A phenylalanine sits among valines, a leucine and an isoleucine on the strands of our target, a cupin domain-containing protein from Actinomycetes. Facing it is a helical minibinder of 89 residues. Every structure and binding effect described here is a computational prediction, not a measurement.

Target sequence: MSDENTGSTGEIQLDNGVFRVTRWTIQPNGVIPMHKHEYEYVVIPMVTDAMHVRNSDGTSIVADLEAGVSYTRAAGSEHEVSNPDGTDDIVFVEVERL

Starting binder: MSEEELVRRVEELLAKKSPEAARDFRLLVDAAREKRGTMTDPKEFLDLLRAMKAAIDAFYKVTQPEANEIMNEIERAQLEAAEREAANQ

Predicted structure:
């Protein structure tokens, strides 16, 4: 479900009770607001781009997404992610192990 | 070779490393096939298959080049089938 004020969209593509697959799009200048991940998950970038991450402890990084190069994140991470670079959508899929 | 036969071959390769990975791969493929009929863009289904296999590889640490090649073959077969169906319309 998207929030029109955020410039991001999350569409659940599959949820079989074991895995949940969500496709995320972040428009230029868009944000996925601060959120906490309850489950371990994998991020699969669909495009090569730079994603800005601000953690709940105030630290920030730039995650360099490379299309098709996946990475894992542990349950419990809490962050905001954004696309401040400005010309193209960031697109990635998240697969959560429920 | 049929899509199901190719899926079975990936499942077999996974099972050599992790029976659990093979089981979860099969569960995800079956769920994706159920959703395929509601997708309007064949790229969505292929992206889903790629994401699911990448997740299984990452969760279970079972990455195998041969299995990835078979996943590419499944993708090619899906695109060819879609083209054949369009030509028969």
């Amino acid at each position: 479900m998207s929030d029109e004020n955020t410039g991001s969209t999350g569409e659940i593509q599959l949820d079989n009770g074991v895995f949940r697959v969500t496709r995320w799009t972040i428009q230029p200048n868009g944000v996925i607001p601060m959120h906490k991940h309850e489950y371990e998950y994998v991020v699969i970038p669909m495009v090569t781009d730079a994603m800005h991450v601000r953690n709940s402890d105030g630290t920030s990084i730039v995650a360099d997404l490379e299309a098709g190069v996946s990475y894992t994140r542990a349950a419990g991470s809490e962050h905001e992610v954004s696309n401040p670079d400005g010309t193209d959508d960031i697109v990635f899929v998240e697969v959560e192990r429920l | 070779m049929s899509e199901e036969e190719l899926v079975r071959r990936v499942e077999e390769l996974l099972a050599k490393k992790s029976p659990e990975a093979a089981r979860d791969f099969r569960l995800l493929v079956d769920a994706a096939r159920e959703k395929r009929g509601t997708m309007t863009d064949p790229k969505e289904f292929l992206d889903l298959l790629r994401a699911m296999k990448a997740a299984i590889d990452a969760f279970y640490k079972v990455t195998q080049p041969e299995a990835n090649e078979i996943m590419n073959e499944i993708e090619r077969a899906q695109l060819e089938a879609a083209e054949r169906e369009a030509a028969n319309q």

That phenylalanine is the target's Phe19. The binder reaches it with Asp24 and Leu28 from helix 2 and Phe59 from helix 3. Each candidate makes two changes to the parent sequence, meaning the best binder so far.

## Candidate 1: positions 56 and 59

Do Ile56Gly and Phe59Leu, both in helix 3, give a stronger binder, a weaker one or no change?

Result: A much weaker binder is predicted, with no reliable placement on the target. Ile56 only grazes target Phe19, but Phe59 lies against the target's Phe19, Glu40, Tyr41, Val42, Val95 and Arg97. Leucine may underfill that space, and glycine may loosen the helix.

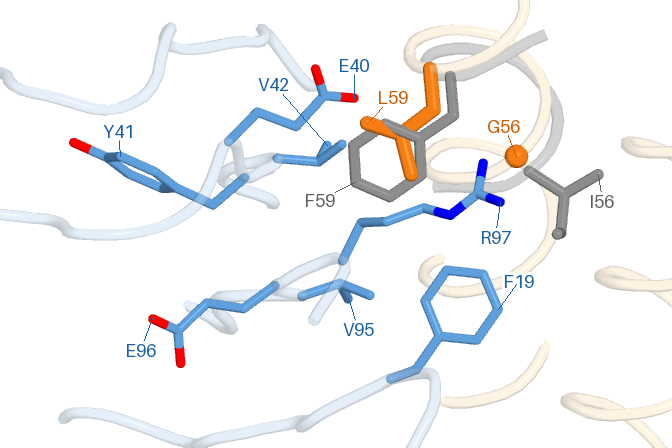
Phe59Leu and Ile56Gly near target Phe19, Val42 and Val95, with old side chains gray, new ones orange and target residues blue. Each close-up shows one of several predicted models, with close polar atoms joined by dashes; the text follows the consensus of the predictions, so the two can differ.

## Candidate 2: positions 54 and 59

Do Ala54Arg and Phe59Tyr strengthen binding?

Result: No, predicted binding gets far weaker, and the complex is uncertain. Tyrosine keeps the ring but brings a hydroxyl into largely nonpolar surroundings. Arginine adds bulk and charge where Ala54 brushes target Ile44 and Ser70. Either could be responsible.

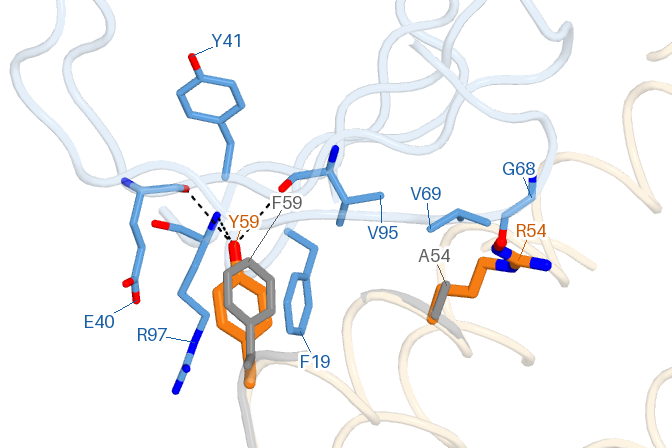
Phe59Tyr and Ala54Arg, with target Phe19, Tyr41, Val69 and Arg97.

## Candidate 3: positions 35 and 78

Does binding survive Lys35Leu and Gln78Met intact?

Result: Yes, and it is predicted to improve. Position 35, in helix 2, trades contact with target Gln13 for target Leu14, a natural hydrophobic partner for leucine. Binder Glu44 also gains a salt bridge to target Arg23. Position 78, in helix 4, makes no lasting target contact, so its share is unknown. Both changes enter the parent sequence.

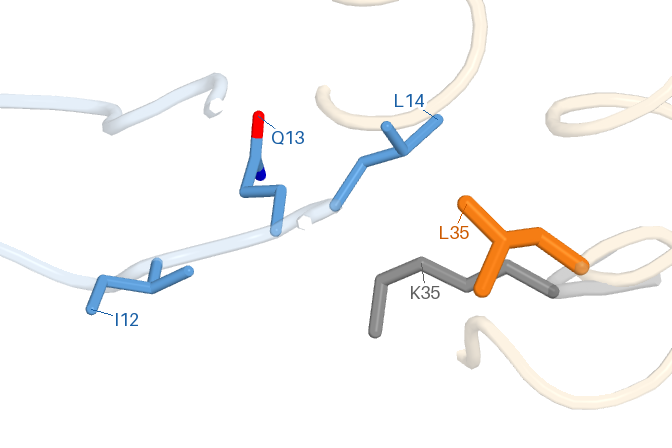
Lys35Leu beside target Ile12, Gln13 and Leu14.

## Candidate 4: positions 29 and 58

Where do Val29Ala and Ala58His belong: stronger, weaker or unchanged?

Result: Much weaker, by prediction. In helix 3, His58 keeps alanine's contact with target Val42 and adds target Thr72, but binder Phe59 loses target Tyr41 and Val95. Position 29 has no steady target contact, though trimming it could disturb the binder's own packing.

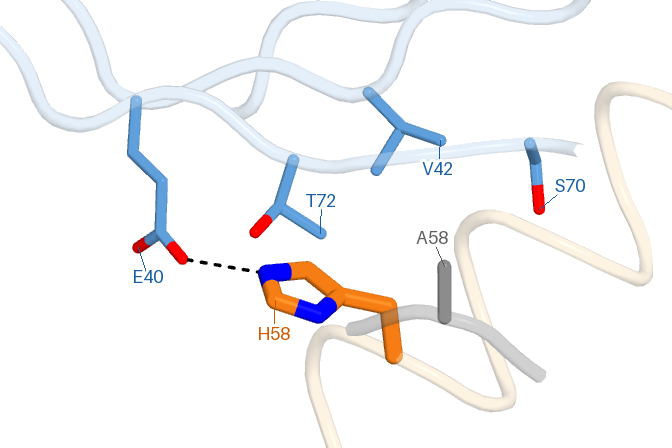
Ala58His with target Val42, Ser70 and Thr72.

## Candidate 5: positions 48 and 81

Do Leu48Ile and Ala81Glu tighten binding?

Result: No, modelled binding falls sharply. Leu48, in helix 3, rests on target Val21, whereas isoleucine meets target Gln13 instead. Binder Glu44 loses target Arg23, and binder Phe59 loses target Val95. Branching closer to the backbone may spoil the fit, although Glu81, away from the interface, could contribute.

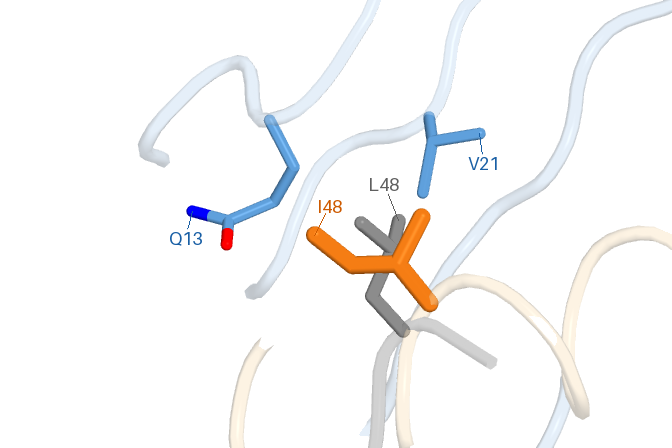
Leu48Ile with target Gln13 and Val21.

## Candidate 6: positions 57 and 85

Does binding hold up under Asp57Asn and Glu85Ala?

Result: No, it is predicted to weaken. Both changes remove a negative charge, and neither position holds a target contact before or after. Binder Ala55 slips off target Val42, but the contacts offer little explanation.

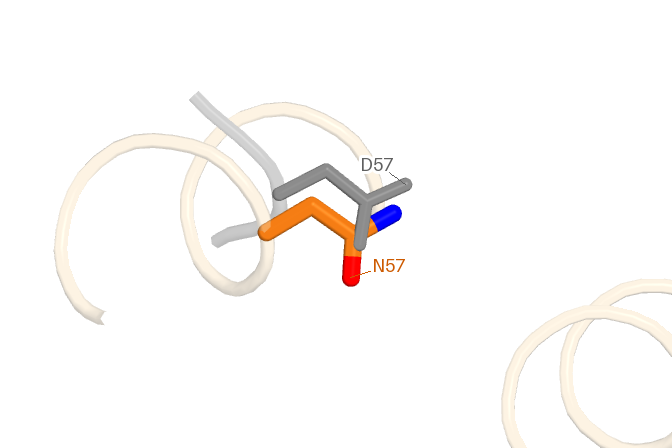
Asp57Asn, with no target residue near enough to draw.

## Candidate 7: positions 31 and 55

Is the binder stronger, weaker or the same with Ala31Arg and Ala55Gly?

Result: Far weaker in the prediction, with no dependable binding position. Ala31, in helix 2, sits against target Leu14, where arginine may be too large. Glycine removes the methyl group with which Ala55, in helix 3, meets target Val42 and Val95.

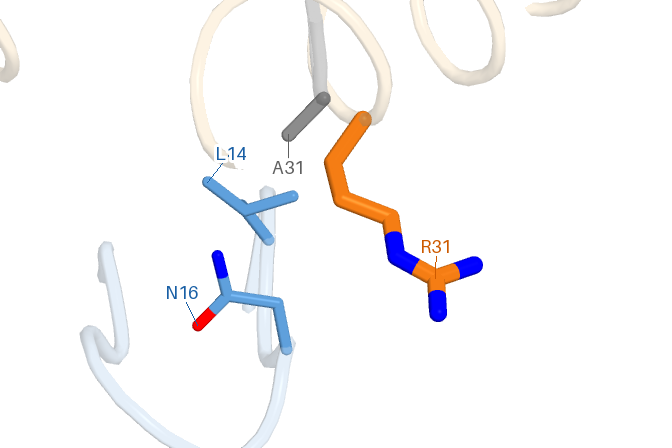
Ala31Arg beside target Leu14 and Asn16.

## Candidate 8: positions 48 and 58

Do Leu48Phe and Ala58Leu improve binding?

Result: No, computed binding drops steeply, and no trustworthy complex emerges. The parent residues touch target Val21 and Val42, respectively. Both replacements add hydrophobic bulk, which helps only if its shape fits, and here one or both may not.

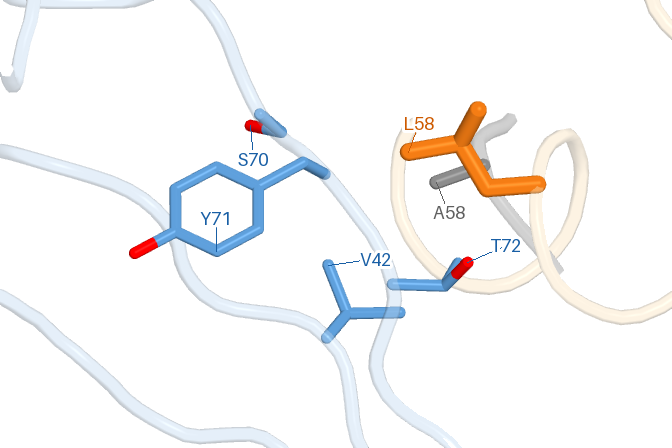
Ala58Leu with target Val42, Ser70 and Thr72.

## Candidate 9: positions 57 and 58

Does binding withstand Asp57Asn together with Ala58His?

Result: Yes, and the prediction improves. His58 retains target Val42, reaches target Thr72 and hydrogen-bonds to target Ser70. A ring with polar nitrogens seems suited to this partly polar patch. Asn57 stays clear of the target. The gain comes despite losses, including binder Leu35's contact with target Leu14 and binder Glu44's salt bridge.

Each change appeared earlier in a losing pair, so its partner matters; the Ser70 bond is absent from candidate 4. Both are carried forward.

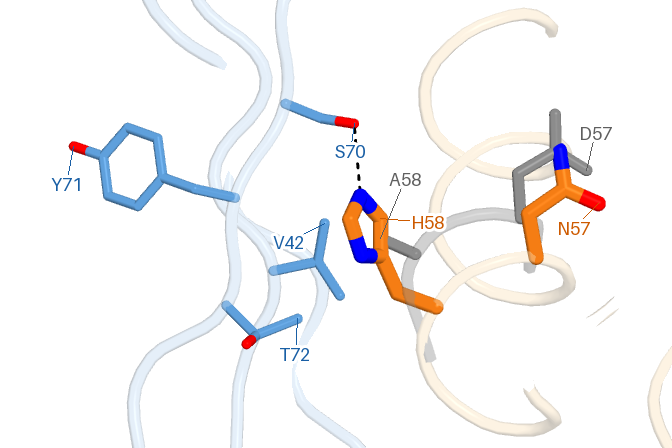
Ala58His and Asp57Asn, with target Val42, Ser70 and Thr72.

## Candidate 10: positions 24 and 58

How would you sort Asp24Phe with His58Thr: stronger, weaker or no change?

Result: Much weaker, as modelled, and the binder's placement is unresolved. Threonine is polar but probably too short to span histidine's contacts. At position 24, a ring replacing aspartate may crowd target Phe19.

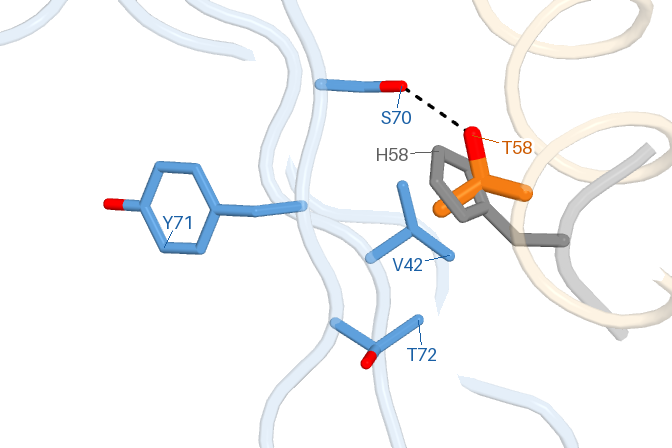
His58Thr with target Val42, Ser70 and Thr72.

## Candidate 11: positions 58 and 60

Do His58Tyr and Tyr60Lys strengthen the interaction?

Result: No, it is predicted to be far weaker, without a convincing complex. Tyrosine's hydroxyl lies farther out than histidine's nitrogens and may overshoot target Ser70. Tyr60 only skims target Arg97, but lysine there could bring like charges together.

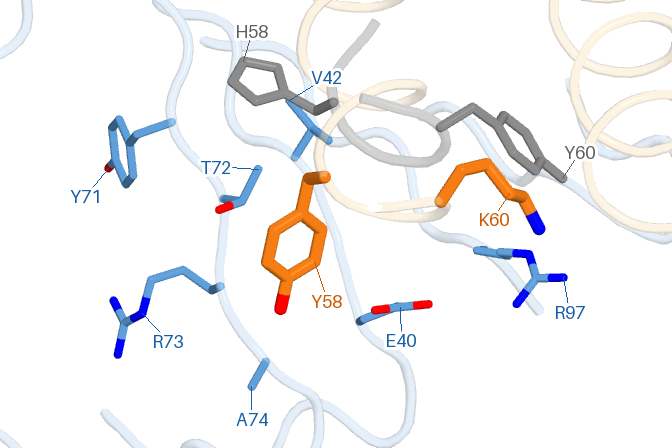
His58Tyr and Tyr60Lys, with target Val42, Thr72 and Arg97.

## Candidate 12: positions 31 and 51

Does binding come through Ala31Ser and Ala51Asp intact?

Result: No, a large loss is predicted. Ser31 keeps target Leu14 and adds a hydrogen bond to target Asn16. In helix 3, however, Ala51 nestles against target Ile44 and Val93, and aspartate keeps only Ile44. Binder Asp47 also loses target Met46 and its salt bridge to target Arg23. A charge on this hydrophobic patch is the likelier cause.

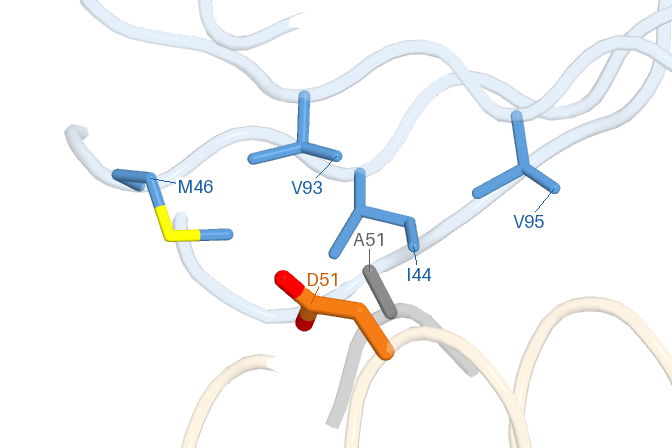
Ala51Asp with target Ile44, Met46 and Val93.

## Candidate 13: positions 31 and 60

Do Ala31Asn and Tyr60Gln make binding stronger, weaker or no different?

Result: Far weaker, according to the prediction, which finds no settled position for the binder. Asparagine can form hydrogen bonds but may be too bulky beside target Leu14. Glutamine removes a ring that only lightly touches target Arg97 but might support the binder's fold.

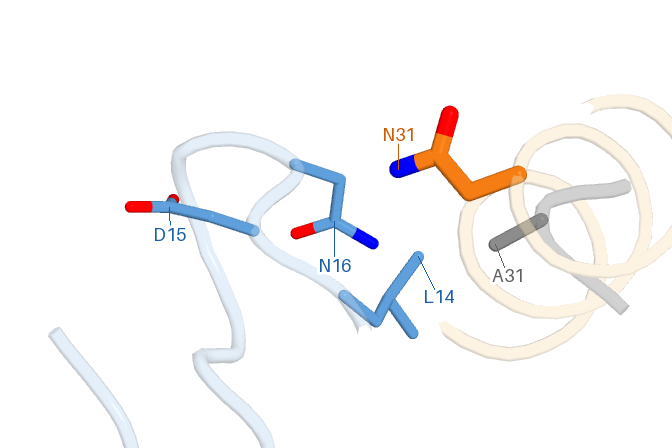
Ala31Asn beside target Leu14, Asp15 and Asn16.

## Candidate 14: positions 31 and 64

Do Ala31Ser and Gln64Asn strengthen binding?

Result: Yes, predicted binding is stronger. Barely larger than alanine, serine stays against target Leu14 while its hydroxyl bonds to target Asn16. Binder Leu35 also regains target Leu14. Position 64, in a loop, has no persistent target contact either way. Serine is the plausible contributor, though it is never tested alone. Both changes join the parent sequence.

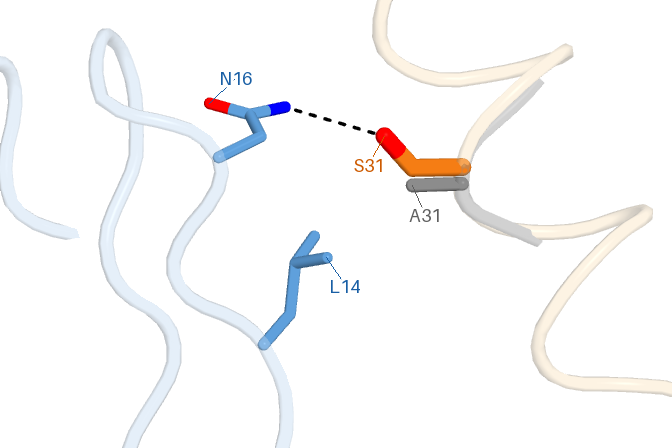
Ala31Ser beside target Leu14 and Asn16.

## Candidate 15: positions 31 and 59

Does binding survive Ser31His and Phe59Val?

Result: No, it is expected to weaken greatly, and the complex is poorly defined. Histidine may not fit where serine bonds to target Asn16. Valine probably cannot reach from target Phe19 to Arg97 as phenylalanine does.

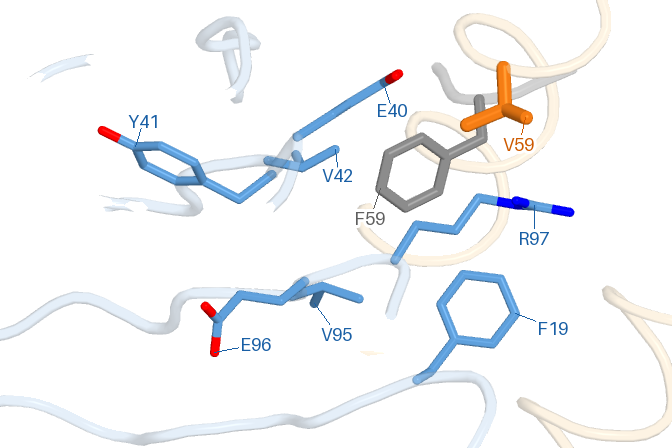
Phe59Val with target Phe19, Val42, Val95 and Arg97.

## Candidate 16: positions 35 and 51

Which bin fits Leu35Tyr with Ala51Gly: stronger, weaker or unchanged?

Result: Much weaker in the model, and the binder shifts on the target. Tyr35 meets target Gln13 in place of Leu14. Gly51 loses target Val93 and only grazes target Ile44 and Ser70. Both hydrophobic contacts suffer, and new ones elsewhere apparently fail to compensate.

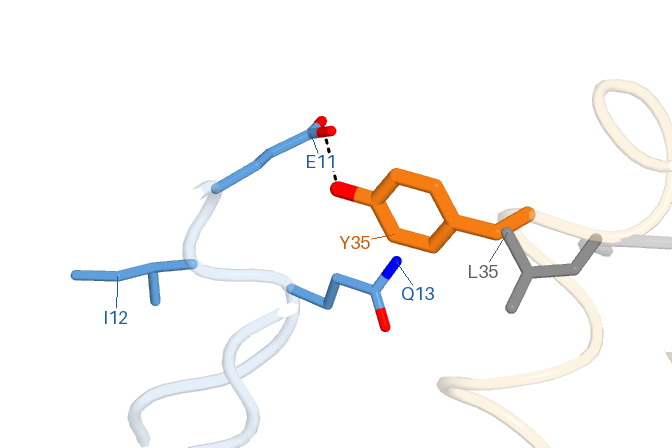
Leu35Tyr near target Glu11, Ile12 and Gln13, with the old binder overlaid on the new pose.

## Candidate 17: positions 55 and 58

Do Ala55Ile and His58Phe give a tighter binder?

Result: No, predicted binding is far weaker. Ile55 keeps target Val95 and adds target Phe19. Phe58 still touches target Ser70 and Thr72, but loses target Val42 and cannot form histidine's hydrogen bond. Binder Glu44 and Asp47 lose packing against target Arg23 and Met46, respectively, suggesting that the added bulk unseats helix 3.

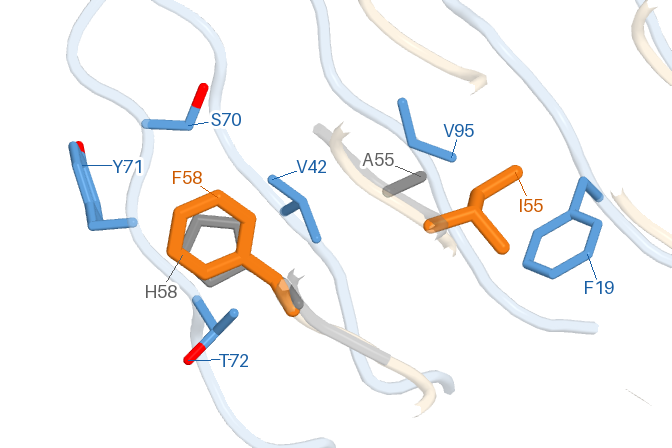
His58Phe and Ala55Ile, with target Phe19, Val42, Ser70, Thr72 and Val95.

## Candidate 18: positions 31 and 59

Is binding preserved with Ser31Pro and Phe59Leu?

Result: No, the computed loss is large, with no credible placement. Proline removes the hydroxyl that bonds to target Asn16 and tends to break helices. Leucine again takes away the ring that meets target Phe19 and Val95.

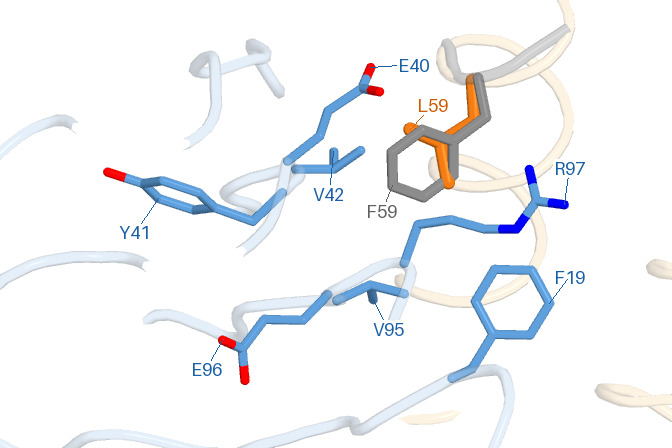
Phe59Leu with target Phe19, Val42, Val95 and Arg97.

## What the target asks for

Candidate 14 is the best design, with a confidently modelled interface and far better predicted binding than the start. It carries Ala31Ser, Lys35Leu, Asp57Asn, Ala58His, Gln64Asn and Gln78Met.

Final binder: MSEEELVRRVEELLAKKSPEAARDFRLLVDSARELRGTMTDPKEFLDLLRAMKAAINHFYKVTNPEANEIMNEIERAMLEAAEREAANQ

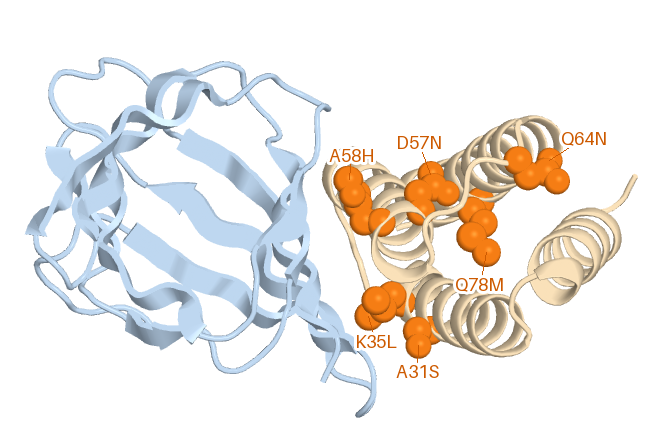
The final complex, with the target pale blue, the binder pale orange and side chains that differ from the start as orange spheres.

Because changes come in pairs, preferences at single positions are inferences. In binder helix 3, the predictions favor Phe59 among the target's Phe19, Val42, Val95 and Arg97, and His58 bonded to target Ser70. They favor small, nonpolar Ala51 and Ala55 against the target's Ile44, Val93 and Val95, with Leu48 on target Val21. Binder Asp47 supplies a salt bridge to target Arg23.

In binder helix 2, they favor small, polar Ser31 between the target's Leu14 and Asn16, and hydrophobic Leu35 on target Leu14. Binder Asp24 and Leu28 remain against target Phe19.

The predictions argue against replacing binder Phe59, putting bulk or proline at position 31, charging position 51, enlarging position 55, or using glycine at these interface positions. They favor closely fitted hydrophobic contacts, with hydrogen bonds where the target offers a polar partner.